The target is the bacterial UPF0434 protein DCL12_06650.

Target sequence: MSLAPALKALLVCPLCKGEVDIREVDREIWCRADGLAFPIRDDIPVMLADEARTLTTDERLDRP

Starting nanobody sequence: QWQLVESGGGLVQAGGSLRLSCTASGRTDVDYLDGWYRQTAGNEREWVAFIDLGGSTIYADSVKGRFTISRDNAKNTVYLQMNSLKPEDTAVYYCARIRIRRAAGEIEPYWGQGTPVTVSS

The predicted pose of the binder on its target:
């Protein structure tokens, strides 16, 4: 499962407009700055604030 | 908000051709990508081809040289011309219109109901 390059090129955090981390195995796009994980559904990143889950402290700090 | 209606699916022999159509109704004054996806049983939908508002296209490796995406803006219709079809192209094909709000960093998909394509050997 892999995102289309056209969609990868558009990825920024909807809140801060900063760079995001593409977590293809986890099926999520993370903004660690804002503590948000956006879902990837059917190879489409759903970049909407009201669809995001909140990252845990360990996830935000890159801890297992 | 868009309503998307696919048509053109059916049964075809290997080596044959089909042309899928996807007609959108709704607002056209926003930024978007149009694409075709396909889905086999037990799997998520996977991307096949995209076309942007400027007409630039990109294809999945498995369909390059065989499939062509195009758009008729006057009819608000996106096409997928599928040539040299193989049994592994058998799937339900979905059109998608992906709303892009660049200033907001937002991406939101809208889907059609799907059109089944069966390629027999």
């Amino acid at each position: 499962m892999s995102l289309a390059p056209a969609l990868k090129a558009l990825l920024v955090c909807p809140l801060c407009k900063g760079e995001v981390d593409i977590r293809e195995v986890d099926r999520e796009i993370w903004c660690r700055a804002d503590g948000l994980a956006f879902p990837i559904r059917d190879d489409i990143p759903v970049m909407l604030a009201d669809e995001a889950r909140t990252l845990t402290t360990d996830e935000r700090l890159d801890r297992p | 908000q868009w309503q998307l209606v696919e048509s053109g699916g059916g049964l075809v022999q290997a080596g044959g051709s089909l042309r899928l159509s996807c007609t959108a109704s709704g607002r056209t004054d926003v930024d978007y990508l149009d694409g075709w996806y396909r889905q086999t049983a037990g799997n998520e939908r996977e991307w096949v081809a995209f076309i942007d508002l400027g007409g630039s296209t990109i294809y999945a490796d498995s369909v390059k040289g065989r499939f062509t995406i195009s758009r008729d803006n006057a009819k608000n219709t996106v096409y997928l011309q599928m040539n040299s079809l193989k049994p592994e192209d058998t799937a339900v094909y979905y059109c998608a219109r992906i709303r892009i709000r660049r200033a907001a960093g937002e991406i939101e998909p809208y889907w059609g109901q799907g059109t089944p394509v069966t390629v027999s050997s």

All structures and binding effects described here were predicted by computation, and none was measured.

## Design 1: R102K, E106Q, E108R

Three substitutions were made in the binder's CDR3 loop (numbering is sequential along each chain). E106 and E108 had rested against target L48, while R102 only grazed target L10. Judged against the starting sequence, which served as the first reference, the variant's predicted hold was neither firmer nor looser. None of the new side chains kept a steady contact, and the set was dropped.

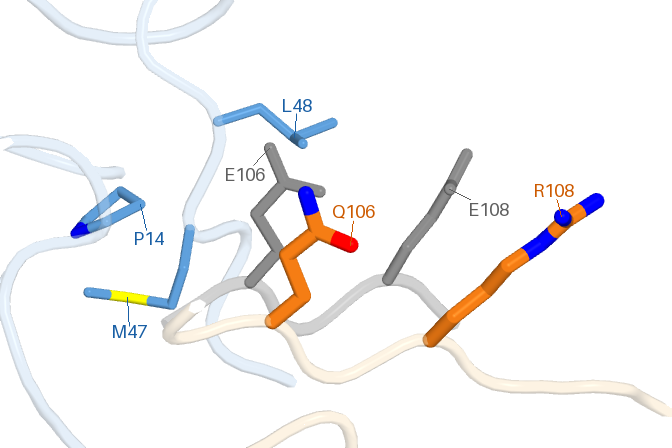
E106Q and E108R near target P14, M47 and L48, with old side chains in gray, new ones in orange and target residues in blue. Each close-up shows one of several predicted models, with close polar atoms joined by dashes; the text goes by what most predictions agree on, which may be fewer bonds.

## Design 2: E106Q

Here only the glutamate lying against target L48 was replaced. The E106Q variant was predicted to bind better and became the reference. Q106 still touched L48, and a neutral amide plausibly suited that nonpolar neighbor better than a charge. Contacts also shifted elsewhere: binder W47 gained packing and a backbone hydrogen bond with target D43, while binder I107 lost both kinds of contact with target M47, and binder E108 left L48.

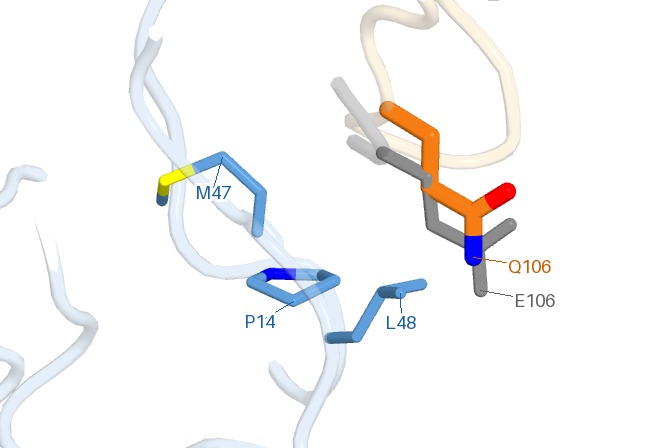
E106Q beside target P14, M47 and L48.

## Design 3: F50I, I107F

In the reference, F50 in CDR2 lay against target A4 and L7, and I107 in CDR3 against target P45. Predicted affinity went up when the two exchanged side chain types, and both substitutions were carried forward. I50 only brushed target A4 and A6, but F107 reached across target L7, L10, L11, P45 and M47. Filling this hydrophobic pocket is a likely explanation, although the contribution of F50I could not be separated.

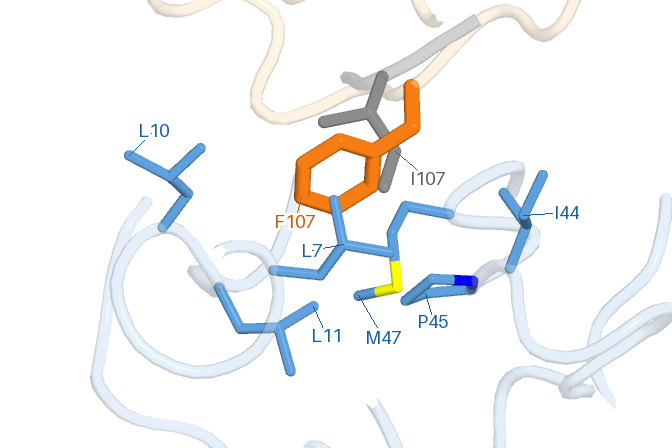
I107F among target L7, L10, L11, I44, P45 and M47.

## Design 4: S56N

The binder's S56, in CDR2, had no lasting contact with the target. With asparagine there, modelled binding was about the same. N56 found no partner either, as might be expected for a mild polar exchange outside the interface, and serine was kept.

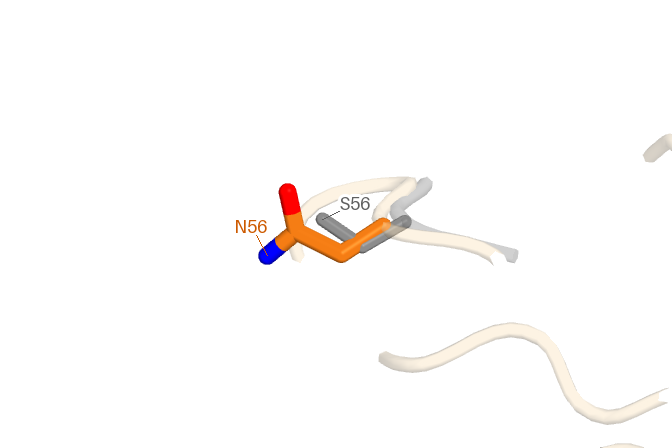
S56N, with no target residue near enough to be drawn.

## Design 5: I100W, G105D, F107L

Within CDR3, I100 had touched target L10, G105 had skimmed target V12, P14 and M47, and F107 had filled the pocket. Put simply, these substitutions were predicted to make the binder stick far less tightly, and none was kept.

W100 still met L10, and D105 packed against V12 and P14 and formed a salt bridge with target K17. L107, however, retained only target L7 and P45. A poorly filled pocket may have outweighed the new salt bridge, though any of the three changes could have contributed.

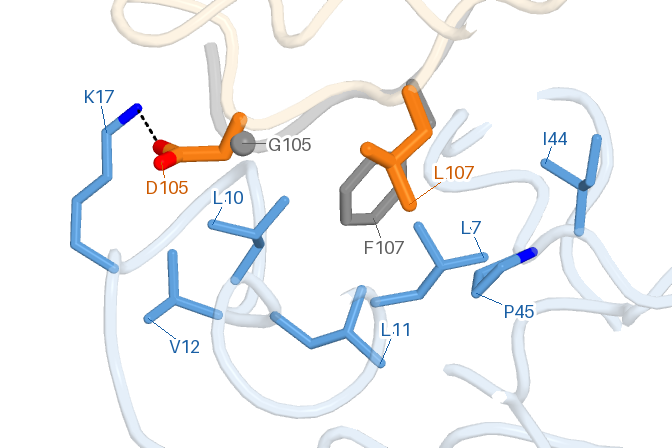
F107L and G105D with target L7, L10, L11, V12, K17 and P45.

## Design 6: I50F, Q106E, P109G

Two starting residues were restored, and a CDR3 proline became glycine. I50 had lightly touched target A4 and A6, Q106 had lain against target M47 and L48, and P109 against target I44. Next to the reference, the variant was predicted to bind far worse, and it was discarded. It could not be placed reliably on the target, so no contacts explain the loss. The restored charge and a more flexible loop are both plausible causes.

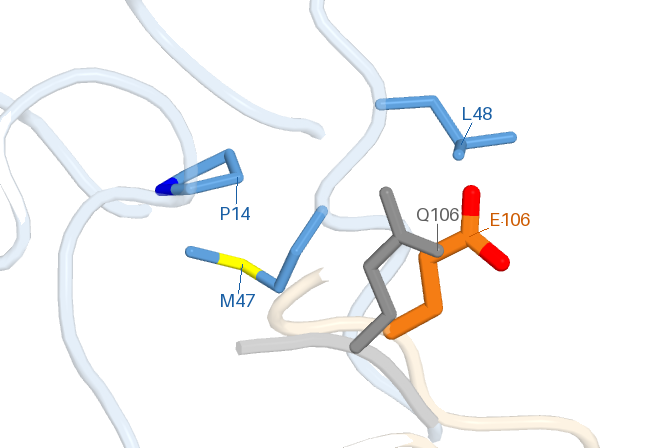
Q106E near target P14, M47 and L48.

## Design 7: I50W, R102Y, F107L

Aromatic residues replaced I50, at the edge of target A4 and A6, and R102, at the edge of target L10, while leucine replaced F107 in the pocket. The computed hold was much looser than that of the reference, which stayed in place. No dependable binding arrangement emerged. F107L was shared with design 5, which casts suspicion on it, but both times it came with other substitutions.

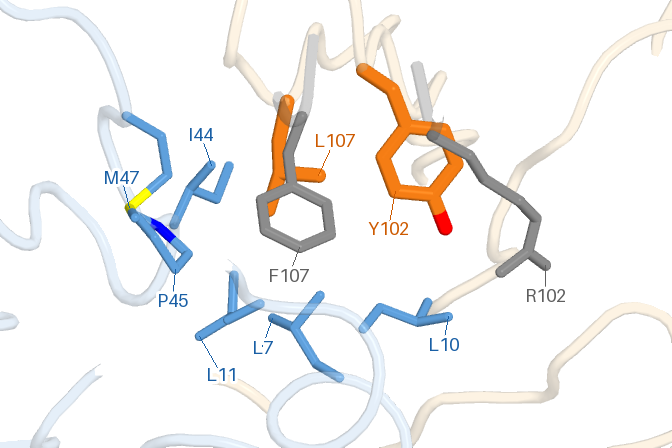
F107L and R102Y with target L7, L10, L11, P45 and M47.

## Design 8: F107K

Lysine replaced the ring that sat among target L7, L10, L11, P45 and M47. The F107K variant was predicted to bind far worse and was set aside. Its position on the target was uncertain, but this time the loss belonged to a single substitution. Burying a charged amine among nonpolar side chains strips it of water without offering a partner, which probably made the pocket inhospitable.

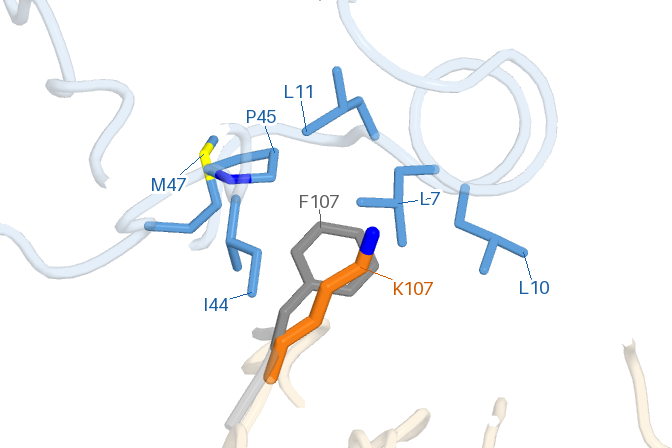
F107K, laid onto the reference pose, among target L7, L10, L11, P45 and M47.

## Design 9: P109Y

Binder P109, late in CDR3, had rested on target I44. With tyrosine in its place, predicted affinity fell sharply, so proline stayed. The model gave no trustworthy complex to inspect. The large ring may not have fitted beside I44, or the loop may have needed the backbone restraint that proline provides.

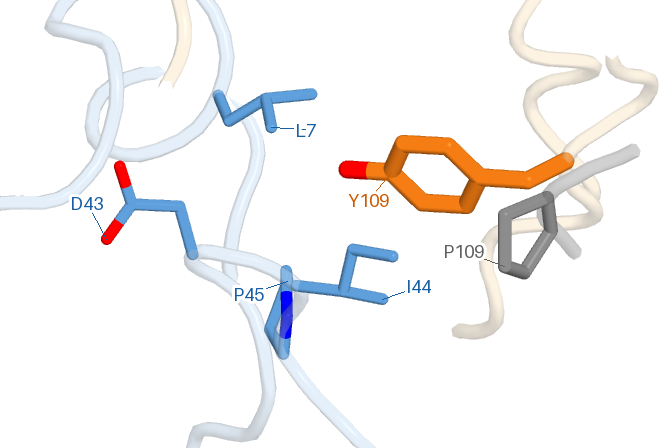
P109Y near target L7, D43, I44 and P45.

## Design 10: F107Y

This substitution added just a hydroxyl to the ring that contacted target L7, L10, L11, P45 and M47. The prediction was much weaker binding, and phenylalanine was retained.

Y107 kept all those neighbors and even formed hydrogen bonds to the backbone of target L7 and L11, so the contacts alone do not explain the result. One possibility is that dehydrating and accommodating the hydroxyl cost more than the bonds returned. A buried hydrogen bond usually replaces one made with water, so it need not be a net gain.

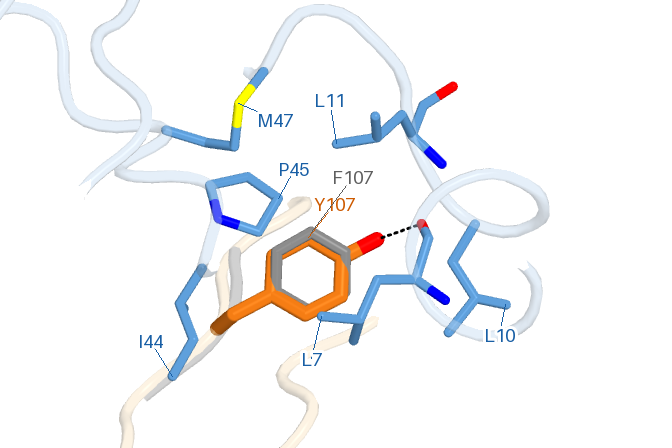
F107Y among target L7, L10, L11, P45 and M47.

## Design 11: R102K, P109K

Lysines replaced R102, which grazed target L10, and P109, which lay on target I44. Together they made the modelled binder stick far less tightly, and neither was adopted. No reliable pose was found. P109K is the likelier cause, since R102K is conservative and had appeared in design 1 without a net loss.

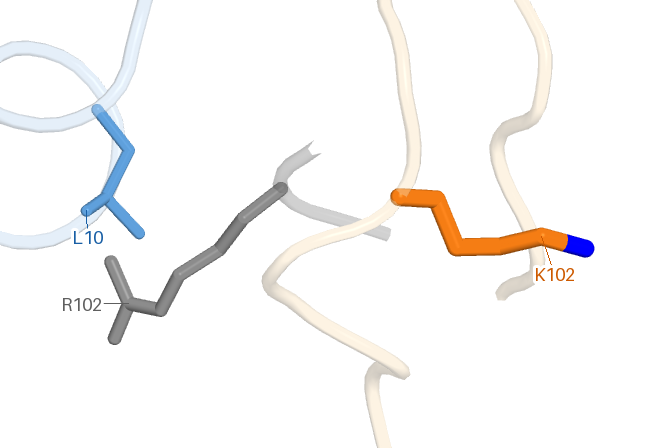
R102K, laid onto the reference pose, near target L10.

## Design 12: Q106E

Binder Q106, in contact with target M47 and L48, was returned to glutamate with nothing else changed. Compared with the reference, this variant was expected to bind worse, and glutamine was kept. E106 held on to L48 but lost M47. The result mirrored design 2, supporting the idea that a negative charge is unwelcome beside this nonpolar patch.

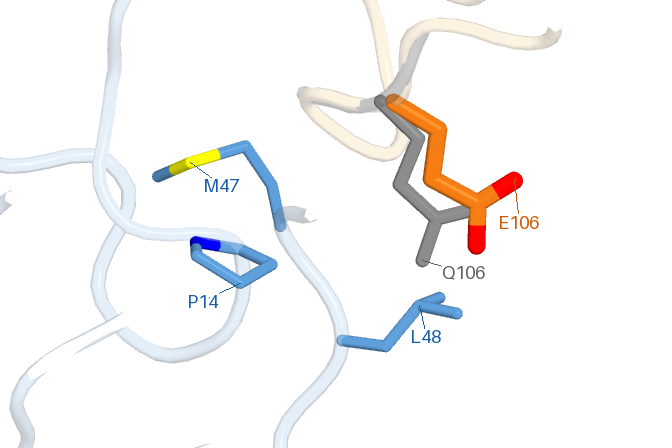
Q106E beside target P14, M47 and L48.

## Design 13: F107M

Methionine took the place of the ring spanning target L7, L10, L11, P45 and M47. Judged against the reference, the predicted hold was about as firm, and F107 remained. M107 reached the same residues except M47, which binder Q106 also stopped touching. The pocket therefore seemed not to require an aromatic ring, provided the side chain was nonpolar and could reach across it.

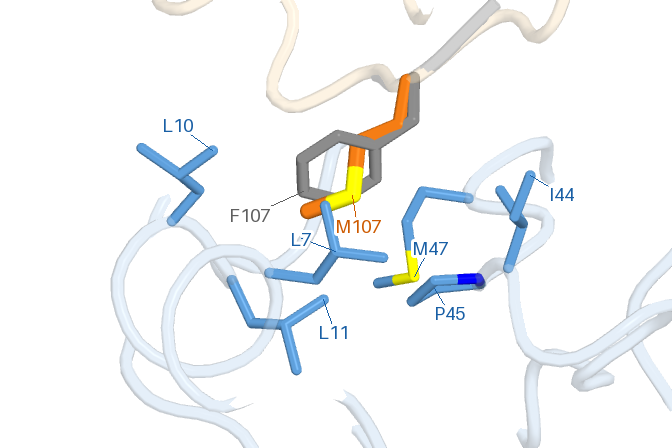
F107M among target L7, L10, L11, P45 and M47.

## Design 14: I98M

Near the start of CDR3, I98 had packed against target I44. The I98M variant was computed to bind worse and was not carried forward. M98 kept I44 and added target L7, so a lost contact at this position was not the explanation. Perhaps the stiffer, branched isoleucine supported the base of the loop better, or gave up less freedom on binding.

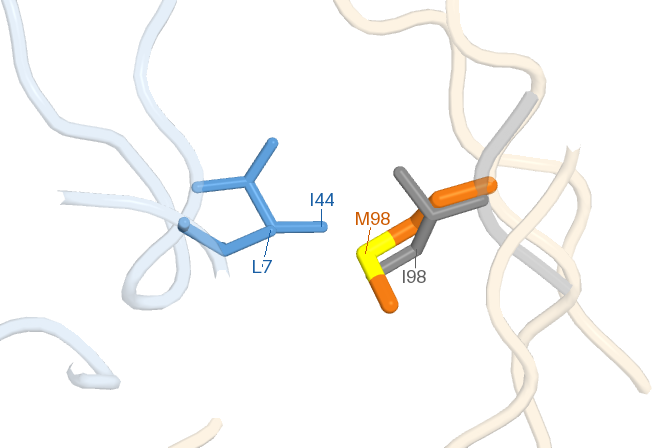
I98M with target L7 and I44.

## Design 15: P109I

The proline resting on target I44 was exchanged for isoleucine, another nonpolar residue. Predicted affinity dropped steeply, leaving the reference unchanged. The variant had no well-defined placement on the target, as with glycine, tyrosine and lysine here, alone or in combination. That such different side chains fared alike suggests that proline mattered for shaping the loop, beyond simply being hydrophobic.

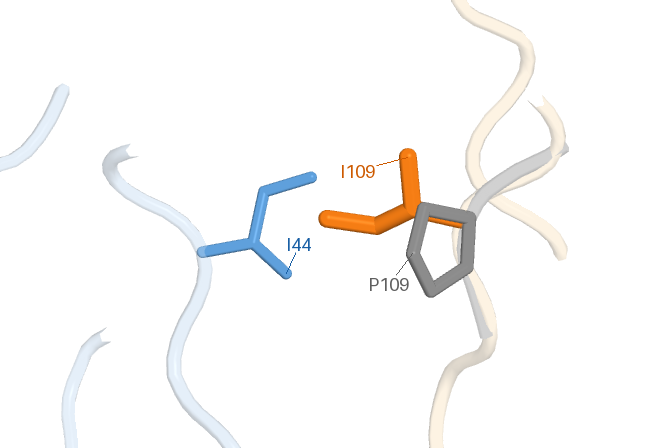
P109I, laid onto the reference pose, beside target I44.

## Design 16: I58F, A104T, G105H

In CDR2, I58 had lain against target A4, P5 and A6. In CDR3, A104 had only brushed target P14 and K17, and G105 target V12, P14 and M47. This combination was predicted to bind better and became the reference.

H105 packed against V12, P14 and K17, while F58 covered P5 and A6 and T104 merely grazed P14. Elsewhere, binder L33 gained target L7, and binder Q106 lost M47. Histidine plausibly helped by covering surface that glycine could hardly reach, but none of the three substitutions was tested alone.

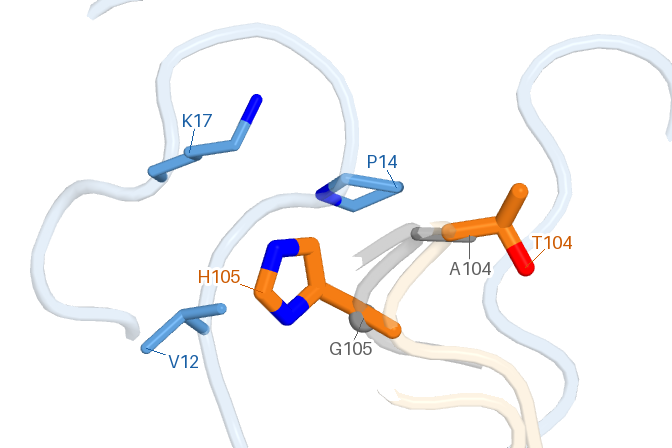
G105H and A104T near target V12, P14 and K17.

## Design 17: I50Y, I98Y, T104W

Large aromatic residues replaced I50, now resting on target A4, I98 on target I44, and T104 at the fringe of target P14. In the prediction, the binder stuck much less tightly, and the set was rejected. No reliable complex was available to show why. Crowding at binder positions 50 and 98 is a reasonable guess, since the smaller isoleucines already reached the target.

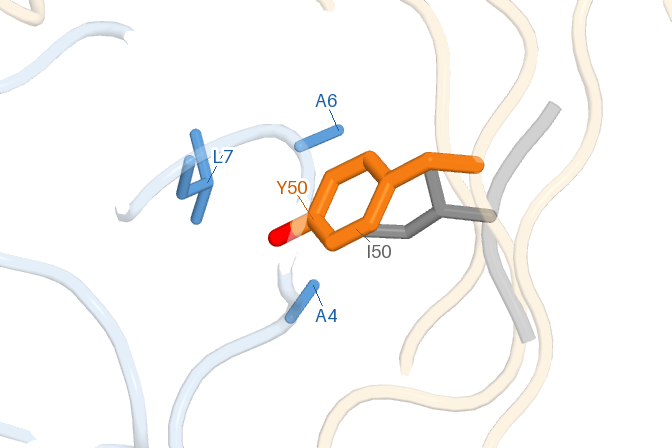
I50Y near target A4, A6 and L7.

## Design 18: R102Y, F107W

Tyrosine replaced R102, which skimmed target L10, and tryptophan replaced F107 in the pocket. Next to the reference, predicted binding was far worse, and neither substitution was kept. Y102 made no steady contact, whereas W107 touched the same residues as phenylalanine had. Neighboring contacts shifted: target L7 met binder I50 instead of L33, binder W47 lost target L3, and binder Y37 gained target D43. The larger ring may have disturbed the fit, though R102Y cannot be excluded.

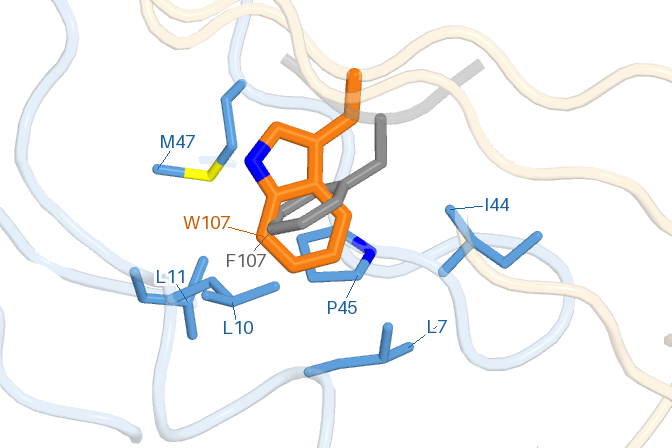
F107W among target L7, L10, L11, P45 and M47.

## What the predictions favor

Design 16 was the best overall, with far better predicted binding than the starting nanobody. It carried F50I, I58F, A104T, G105H, E106Q and I107F.

Final sequence: QWQLVESGGGLVQAGGSLRLSCTASGRTDVDYLDGWYRQTAGNEREWVAIIDLGGSTFYADSVKGRFTISRDNAKNTVYLQMNSLKPEDTAVYYCARIRIRRATHQFEPYWGQGTPVTVSS

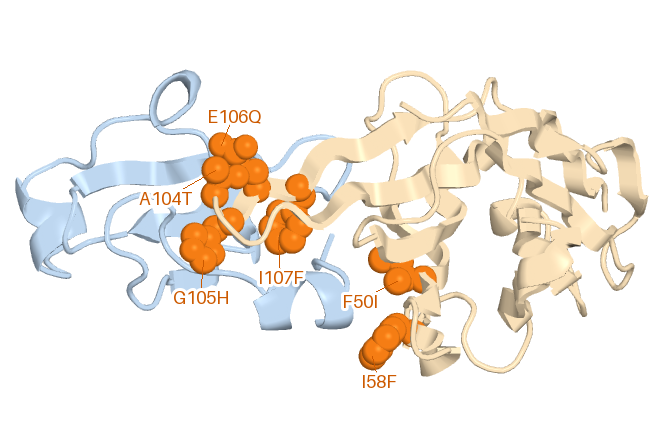
The final complex, with the target in pale blue, the binder in pale orange and side chains that differ from the start as orange spheres.

The predictions favor a well-fitted nonpolar side chain at binder position 107, in the pocket formed by target L7, L10, L11, P45 and M47. Phenylalanine and methionine served about equally. Against target I44, they favor proline at binder position 109 and isoleucine at 98, and beside target L48, neutral glutamine over glutamate at 106. Binder H105 against target V12, P14 and K17, F58 against target P5 and A6, and I50 against target A4 were supported only as parts of combinations.

The binder's framework also carried part of the modelled interface, although it was never varied. Its Y37 and W111 met target I44, its W47 lay along target L3, A4, P5 and D43, and its E44 and R45 formed salt bridges with target R27 and D42, respectively.

The predictions argue against lysine or tyrosine in the pocket, a negative charge at binder position 106, and replacing P109. Less directly, they also disfavor leucine or tryptophan at 107 and bulky rings at 50 and 98. On this target, added contacts did not reliably improve predicted binding, and a side chain's shape and polarity appeared to matter more.